Q: The target is a SPOR domain-containing protein from Rhodobacterales.

Target sequence: PQTSSLDRPYIQIGIFSVEANANRTAQMMRDADLSPIVHEQSSSGRTFWRVVIGPAQTSAERNRMRETVRGLGFTDAYFVTN

Starting minibinder: GKIKTKEIKAPGYKKATVEAEKHEGFAVVKITAEDENGKEAVQKGRYDFKKKVLDPYILPKDIEEEEEEIVIIDFDEEELIKFLEEVAQ

Computed backbone of the complex, before any changes:
Amino acid sequence: PQTSSLDRPYIQIGIFSVEANANRTAQMMRDADLSPIVHEQSSSGRTFWRVVIGPAQTSAERNRMRETVRGLGFTDAYFVTN
Amino acid sequence: GKIKTKEIKAPGYKKATVEAEKHEGFAVVKITAEDENGKEAVQKGRYDFKKKVLDPYILPKDIEEEEEEIVIIDFDEEELIKFLEEVAQ
């Protein structure tokens, strides 16, 4: 498995309350040659789906990934640990 | 892009405001809802004009805190889609 020396090598796209929307977003990321991960999580009795991409190996790669997702309409994407 | 704004109904909140910015083929959507105490919840989305699909998503306000509270805004999706179709024109 590939690891990264970056402190926050993933980019969070969003947290979704509908699984189909998270999966559609992940497919958009795959179509853009990004590596999405969909995390199923629970909070206060509700289930959410968190979509991230990564891990990035370098800061330059991470910045390119962020700019790609911003161009797709996810303008608040930010760096996360996982 | 120009931002269009509309108030919509969101049960559990005293008001909710939708801001939509038109792009080529989609709109970037931000919903801000205010509860009775003046606390705000923010939800973001992307509306695809061709497929007529809204992908609402939620972003935490502060990513440096490990256990961010996740707030979901329940809103009248039909009212929201009607507005977003106007934005697409």

A: All structures and binding outcomes here are computed rather than measured.

Q: Would you expect the binder mutations Leu59 to Asn, Ile63 to Val and Ile72 to Met to help it engage the target?

A: Yes, they should help greatly, and this becomes the incumbent. The starting design has no reliable docking position. Now Asn59 hydrogen-bonds to target Gln12 and the backbone of Ile13 and Asp76, and rests against Tyr78. Met72 lies on target Ser17 and Phe48, while Val63 grazes target Gln12 and Tyr78. These loop mutations arrive together, so none earns individual credit.

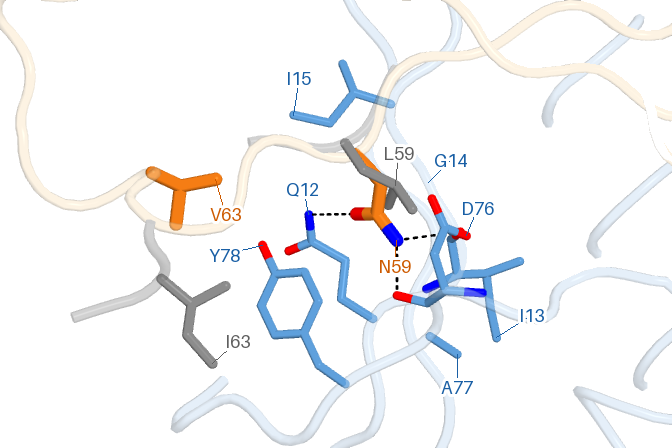
Leu59 to Asn and Ile63 to Val near target Gln12, Asp76 and Tyr78, with old side chains gray, new ones orange and target residues blue. In every panel, a dashed line is a polar contact in that particular model; the discussion ignores those that don't recur across predictions.

Q: Suppose I drop the trial of Arg46 to Trp with Tyr57 to Thr. Would I miss a better binder?

A: No, predicted binding collapses, leaving no credible complex. In the incumbent, Arg46 lies against target Met28 and Phe74 and hydrogen-bonds to the Leu72 backbone. Binder Tyr57 covers target Gly14, Phe16 and Phe74 and hydrogen-bonds to Asp76. Both strand residues combine packing with a polar tip, and either loss could matter.

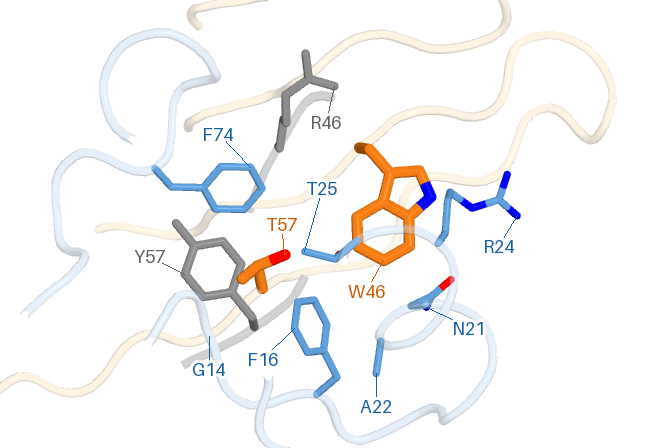
Tyr57 to Thr and Arg46 to Trp, with target Phe16, Arg24 and Phe74.

Q: Before I order Phe26 to Lys, does it hurt binding?

A: Yes, predicted binding suffers badly. From its strand, Phe26 rests on target Leu72 and Gly73, whereas lysine contacts only Leu72. Binder Asn59 also loses its bonds to target Gln12 and Ile13. A flat ring probably covers this helix end better than a flexible, charged chain.

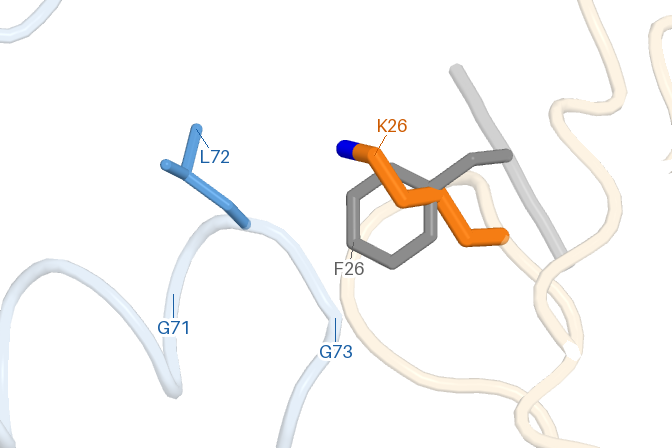
Phe26 to Lys beside target Gly71, Leu72 and Gly73.

Q: Are Asp55 to Glu and Asn59 to Arg likely to make the binder stickier?

A: No, likely far less sticky, with no dependable docking. The incumbent's strand residue Asp55 forms a salt bridge with target Arg24, while Asn59 bonds to the target backbone. Longer side chains may overshoot those partners, but this trial cannot apportion blame.

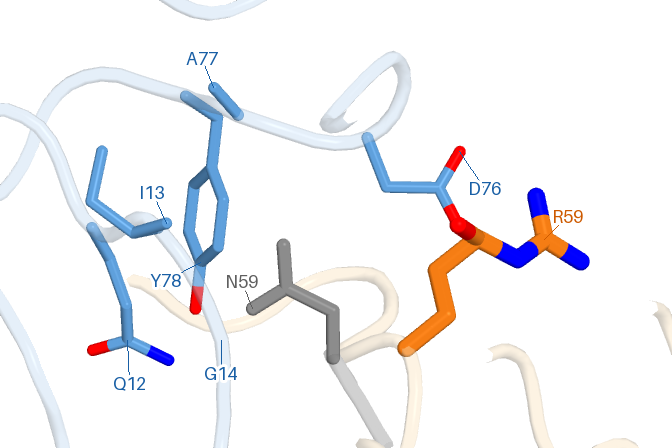
Asn59 to Arg near target Gln12, Ile13, Asp76 and Tyr78.

Q: For Pro56 to Leu with Met72 to Glu, which way does binding move?

A: Neither way, by prediction, so the incumbent stays. Leu56, like the proline, only brushes target Phe16 and Asn21. Glu72 trades methionine's packing on target Ser17 and Phe48 for a hydrogen bond to Ser17 and a salt bridge with target Arg46. The polar gains may simply offset the lost packing.

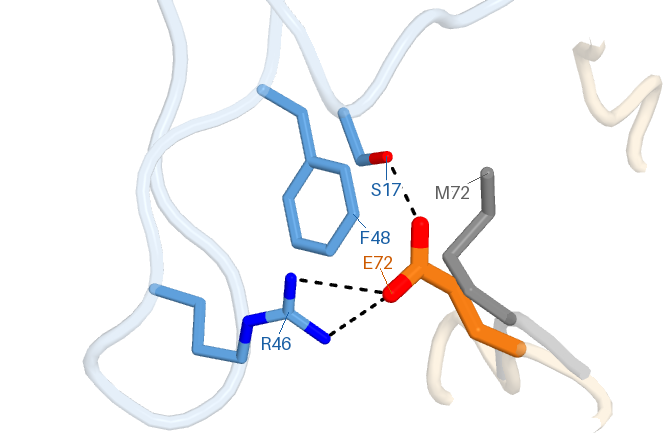
Met72 to Glu beside target Ser17, Arg46 and Phe48.

Q: Would you expect Lys44 to Arg and Met72 to Val to help engagement?

A: Yes, they should help, and both enter the incumbent. On its strand, Arg44 keeps lysine's salt bridge with target Asp76 and adds packing there, plausibly through its broad, flat tip. Val72 leaves target Ser17 and sits on target Arg46 and Phe48. Binder Tyr57 gains packing on target Asp76, although Asn59 releases target Gln12 and Ile13. Either mutation could supply the benefit.

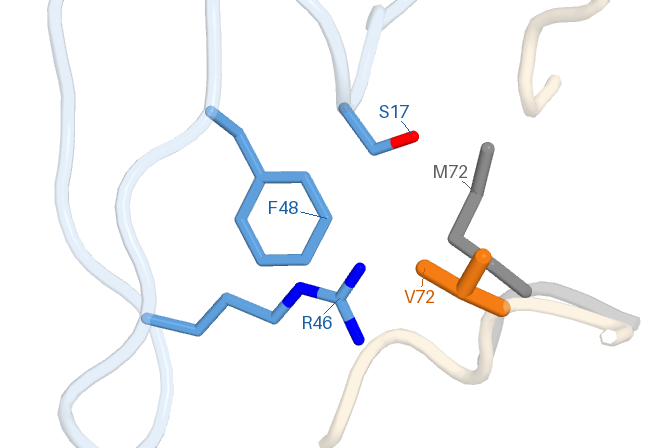
Met72 to Val among target Ser17, Arg46 and Phe48.

Q: If I leave Glu69 to Asp off the panel, am I missing a better binder?

A: No, it is predicted to bind about the same, and Glu69 stays. The glutamate leans on target Ser44, while the shorter aspartate hydrogen-bonds to it. This meeting of loops seems to accept either acid.

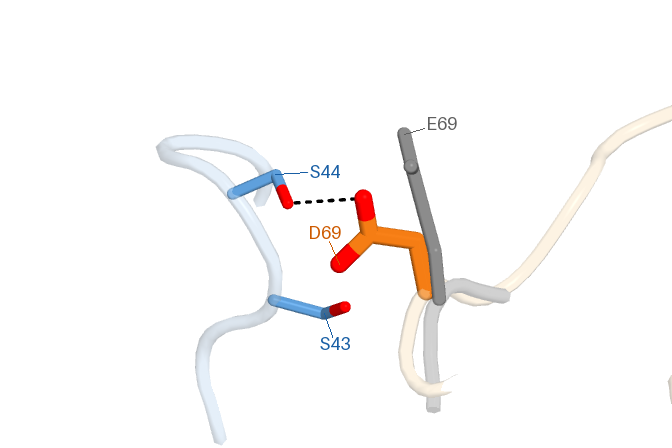
Glu69 to Asp near target Ser43 and Ser44.

Q: Before Phe26 to Gln, Tyr57 to Phe and Glu69 to Met go on the order sheet, do they hurt binding?

A: Yes, severely in the prediction, which finds no convincing complex. The binder gives up the ring on target Leu72 and Gly73, the hydroxyl that bonds to target Asp76, and the acid beside target Ser44. The hydroxyl may matter, but its effect is not isolated.

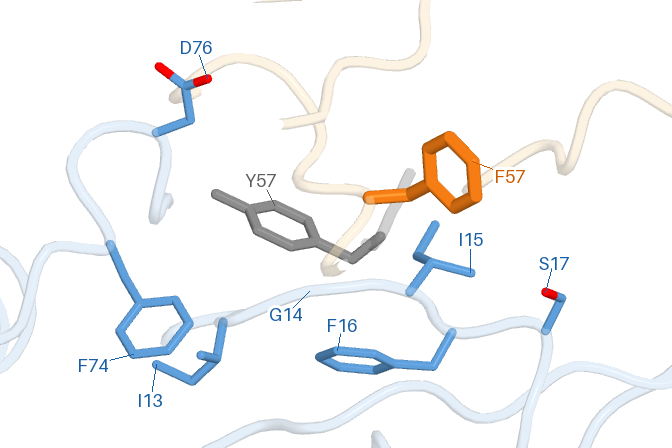
Tyr57 to Phe near target Gly14, Phe16, Phe74 and Asp76.

Q: Is Arg46 to Asp likely to make the binder stickier?

A: No, likely far less sticky, and the docking becomes uncertain. Arginine stretches along target Met28 and Phe74 to donate a hydrogen bond to the Leu72 backbone. Aspartate has neither that reach nor a donor, which probably explains why this mutation alone is so costly.

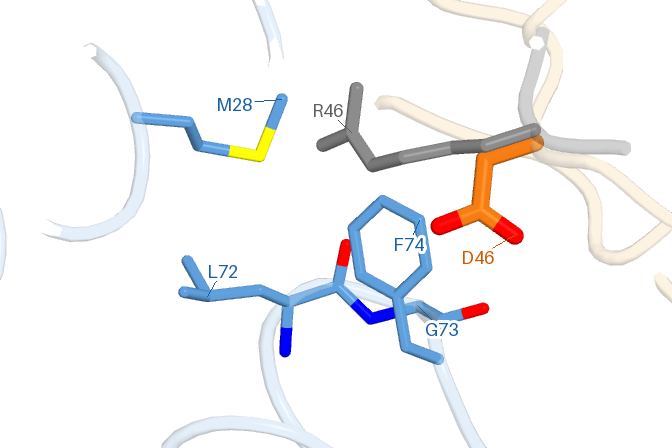
Arg46 to Asp, laid onto the earlier design's pose, with target Met28, Leu72 and Phe74.

Q: For Ile58 to Ser, what is the direction of any change?

A: Steeply downward, as modelled. Both residues make the same backbone hydrogen bond with target Ile15, so that bond cannot explain it. Elsewhere, binder Val53, Tyr57 and Pro60 lose packing on target Arg24, Asp76 and Tyr78, respectively. Isoleucine favors strand structure and may hold this binder strand in shape.

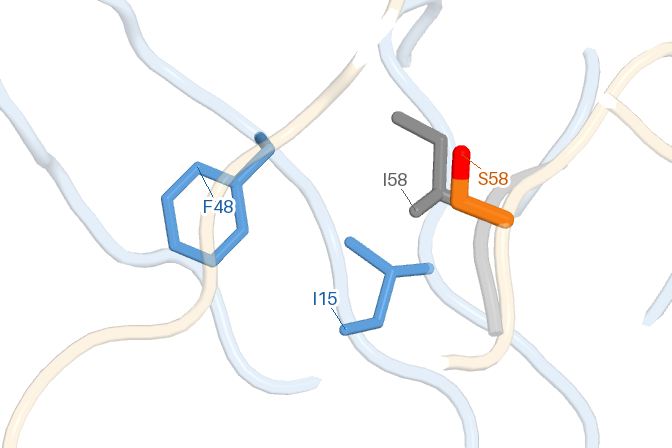
Ile58 to Ser near target Ile15 and Phe48.

Q: Should Arg44 to Gln with Leu54 to Asn help engagement?

A: No, they should hinder it greatly. Gln44 still touches target Asp76, but a neutral hydrogen bond replaces the salt bridge. Position 54 only skims target Asn21 either way. Lost charge pairing is a plausible cause, though Asn54 could also unsettle its strand. Binder Asn59 regains its bonds to target Gln12 and Ile13, evidently without rescuing the design.

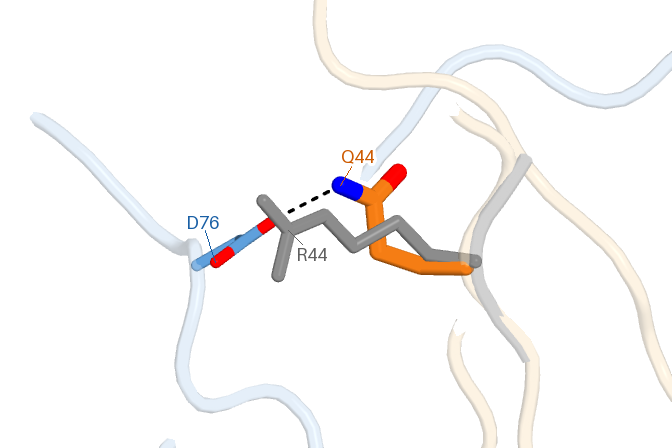
Arg44 to Gln beside target Asp76.

Q: Would dropping Arg44 to Lys, Asp55 to Ser and Glu68 to Asp cost me a better binder?

A: No, predicted binding falls sharply, and no trustworthy arrangement emerges. Lys44 pairs with target Asp76 in earlier designs, and Glu68 has only glancing contact with target Ser43. Suspicion therefore falls on Ser55, which lacks the charge to pair with target Arg24, although that remains an inference.

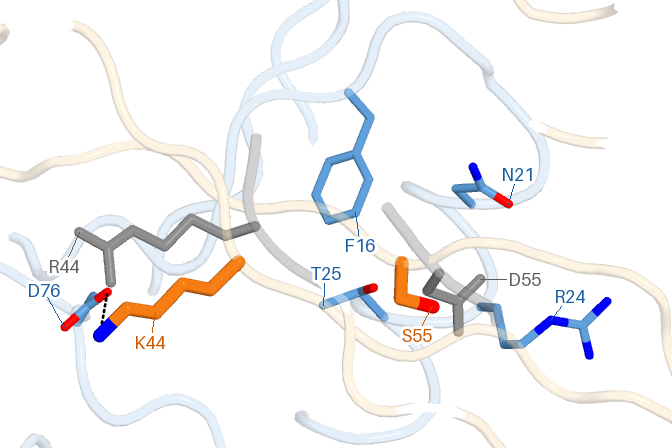
Asp55 to Ser and Arg44 to Lys, with target Asn21, Arg24 and Asp76.

Q: Before I order Val28 to His, does it hurt binding?

A: Yes, predicted binding suffers heavily, with no reliable placement on the target. Val28 sits on a strand against target Gly73. Glycine lets a neighbor approach closely, so the larger, polar histidine may not fit.

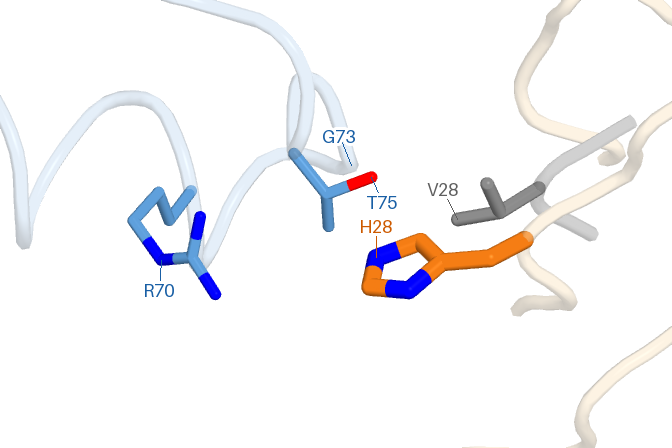
Val28 to His near target Arg70, Gly73 and Thr75.

Q: Are Tyr57 to Asn, Lys61 to Arg and Glu69 to Ser likely to add stickiness?

A: No, they likely remove much of it, and docking is unresolved. The incumbent's Lys61 rests on target Tyr78, and its Glu69 on target Ser44. The likeliest loss is Tyr57, since asparagine can hardly span target Gly14, Phe16, Phe74 and Asp76, but the companion mutations may contribute.

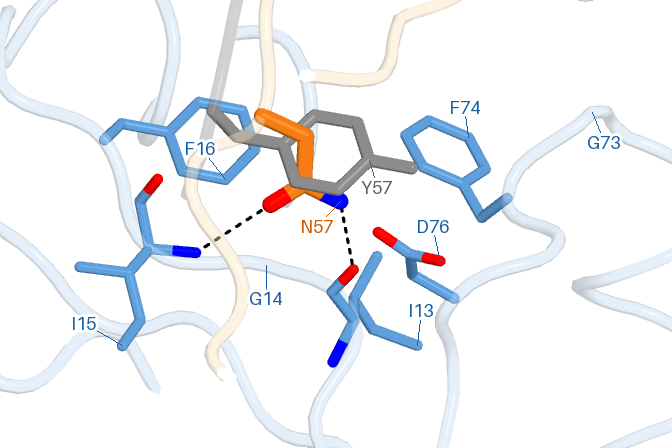
Tyr57 to Asn near target Gly14, Phe16, Phe74 and Asp76.

Q: For Lys61 to Met with Val72 to Ile, which way does binding go?

A: Downward, by prediction. Met61 lies on target Tyr78 as lysine does. Ile72 keeps valine's contacts with target Arg46 and Phe48 and adds Ser17, while binder Pro60 slips off target Tyr78. These small shifts do not clearly explain the decline.

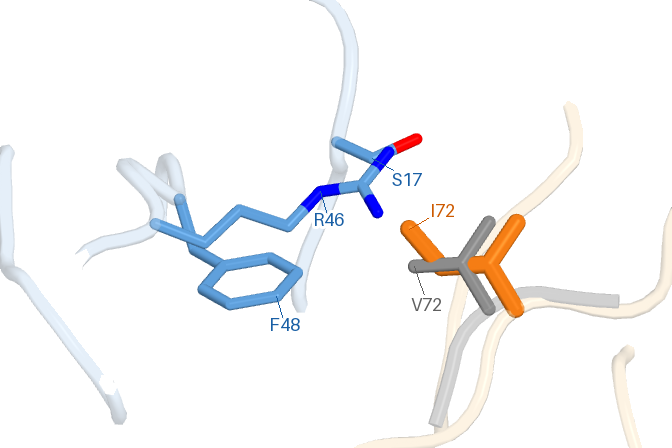
Val72 to Ile beside target Ser17, Arg46 and Phe48.

Q: Would you expect Lys61 to Leu to help engagement?

A: Yes, it should help, and Leu61 joins the incumbent. Both side chains reach from the loop to target Tyr78, so the contacts alone do not explain the gain. Branched, nonpolar leucine may fit the ring better. Hydrophobicity alone may not suffice, given the decline with Met61, though that trial also changes binder position 72.

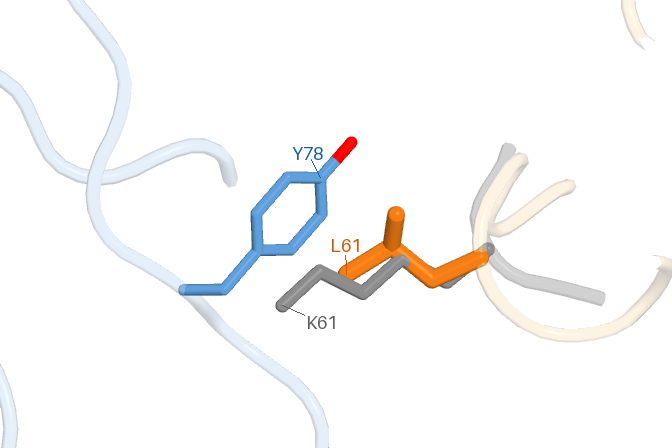
Lys61 to Leu against target Tyr78.

Q: If I drop Asp55 to Glu, do I miss a better binder?

A: No, predicted binding plunges, with no credible complex remaining. Asp55 nestles against target Asn21 and Arg24 and forms a salt bridge with the latter. Glutamate keeps the charge but is longer, so geometry seems to matter too. This mutation could also account for the earlier decline alongside Arg59, leaving that arginine's own effect unknown.

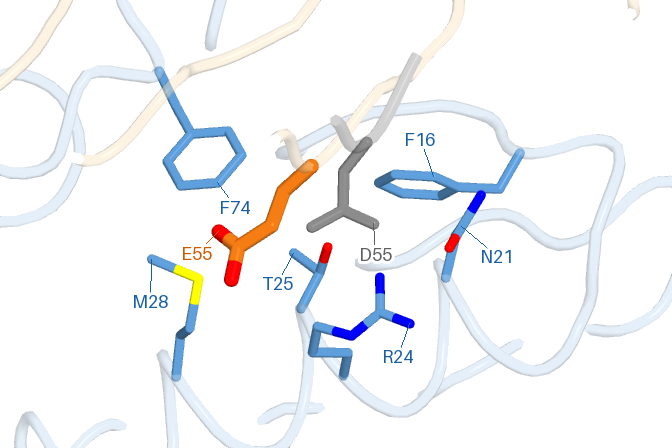
Asp55 to Glu near target Phe16, Asn21 and Arg24.

Q: Which design comes out best overall?

A: The one carrying Lys44 to Arg, Leu59 to Asn, Lys61 to Leu, Ile63 to Val and Ile72 to Val. It is predicted to bind far better than the start, with a confidently modelled interface.

Final sequence: GKIKTKEIKAPGYKKATVEAEKHEGFAVVKITAEDENGKEAVQRGRYDFKKKVLDPYINPLDVEEEEEEIVVIDFDEEELIKFLEEVAQ

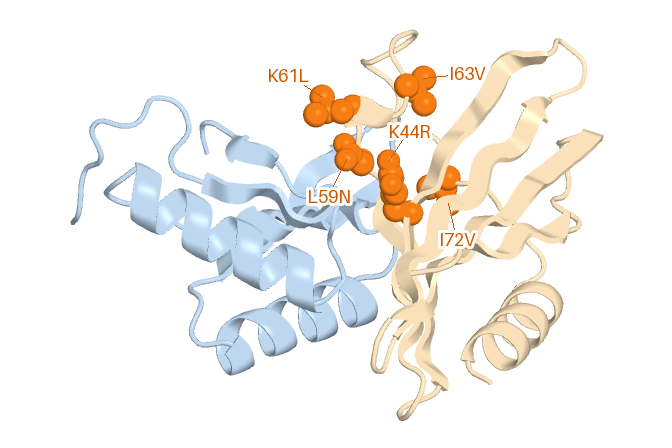
The whole final complex, with the target pale blue, the binder pale orange and side chains that differ from the start as orange spheres.

Q: What does this target want from a binder?

A: The predictions favor a binder strand bonded to the backbone of target Ile15, with isoleucine at binder position 58. Around it, they favor short, acidic Asp55 against target Arg24, and long Arg46 reaching the backbone of target Leu72. Binder Phe26 and compact Val28 cover the area around target Gly73, and Leu61 supplies nonpolar packing on target Tyr78.

With less direct evidence, they favor aromatic Tyr57 across target Phe16 and Phe74, polar Asn59 and positive Arg44 at target Asp76, and Val72 on target Phe48. Binder position 69 accepts either acid.

They argue against lengthening binder Asp55, making position 46 acidic, or putting lysine at 26, histidine at 28 or serine at 58. Every trial replacing binder Tyr57 also fares badly in the predictions, though always alongside other mutations.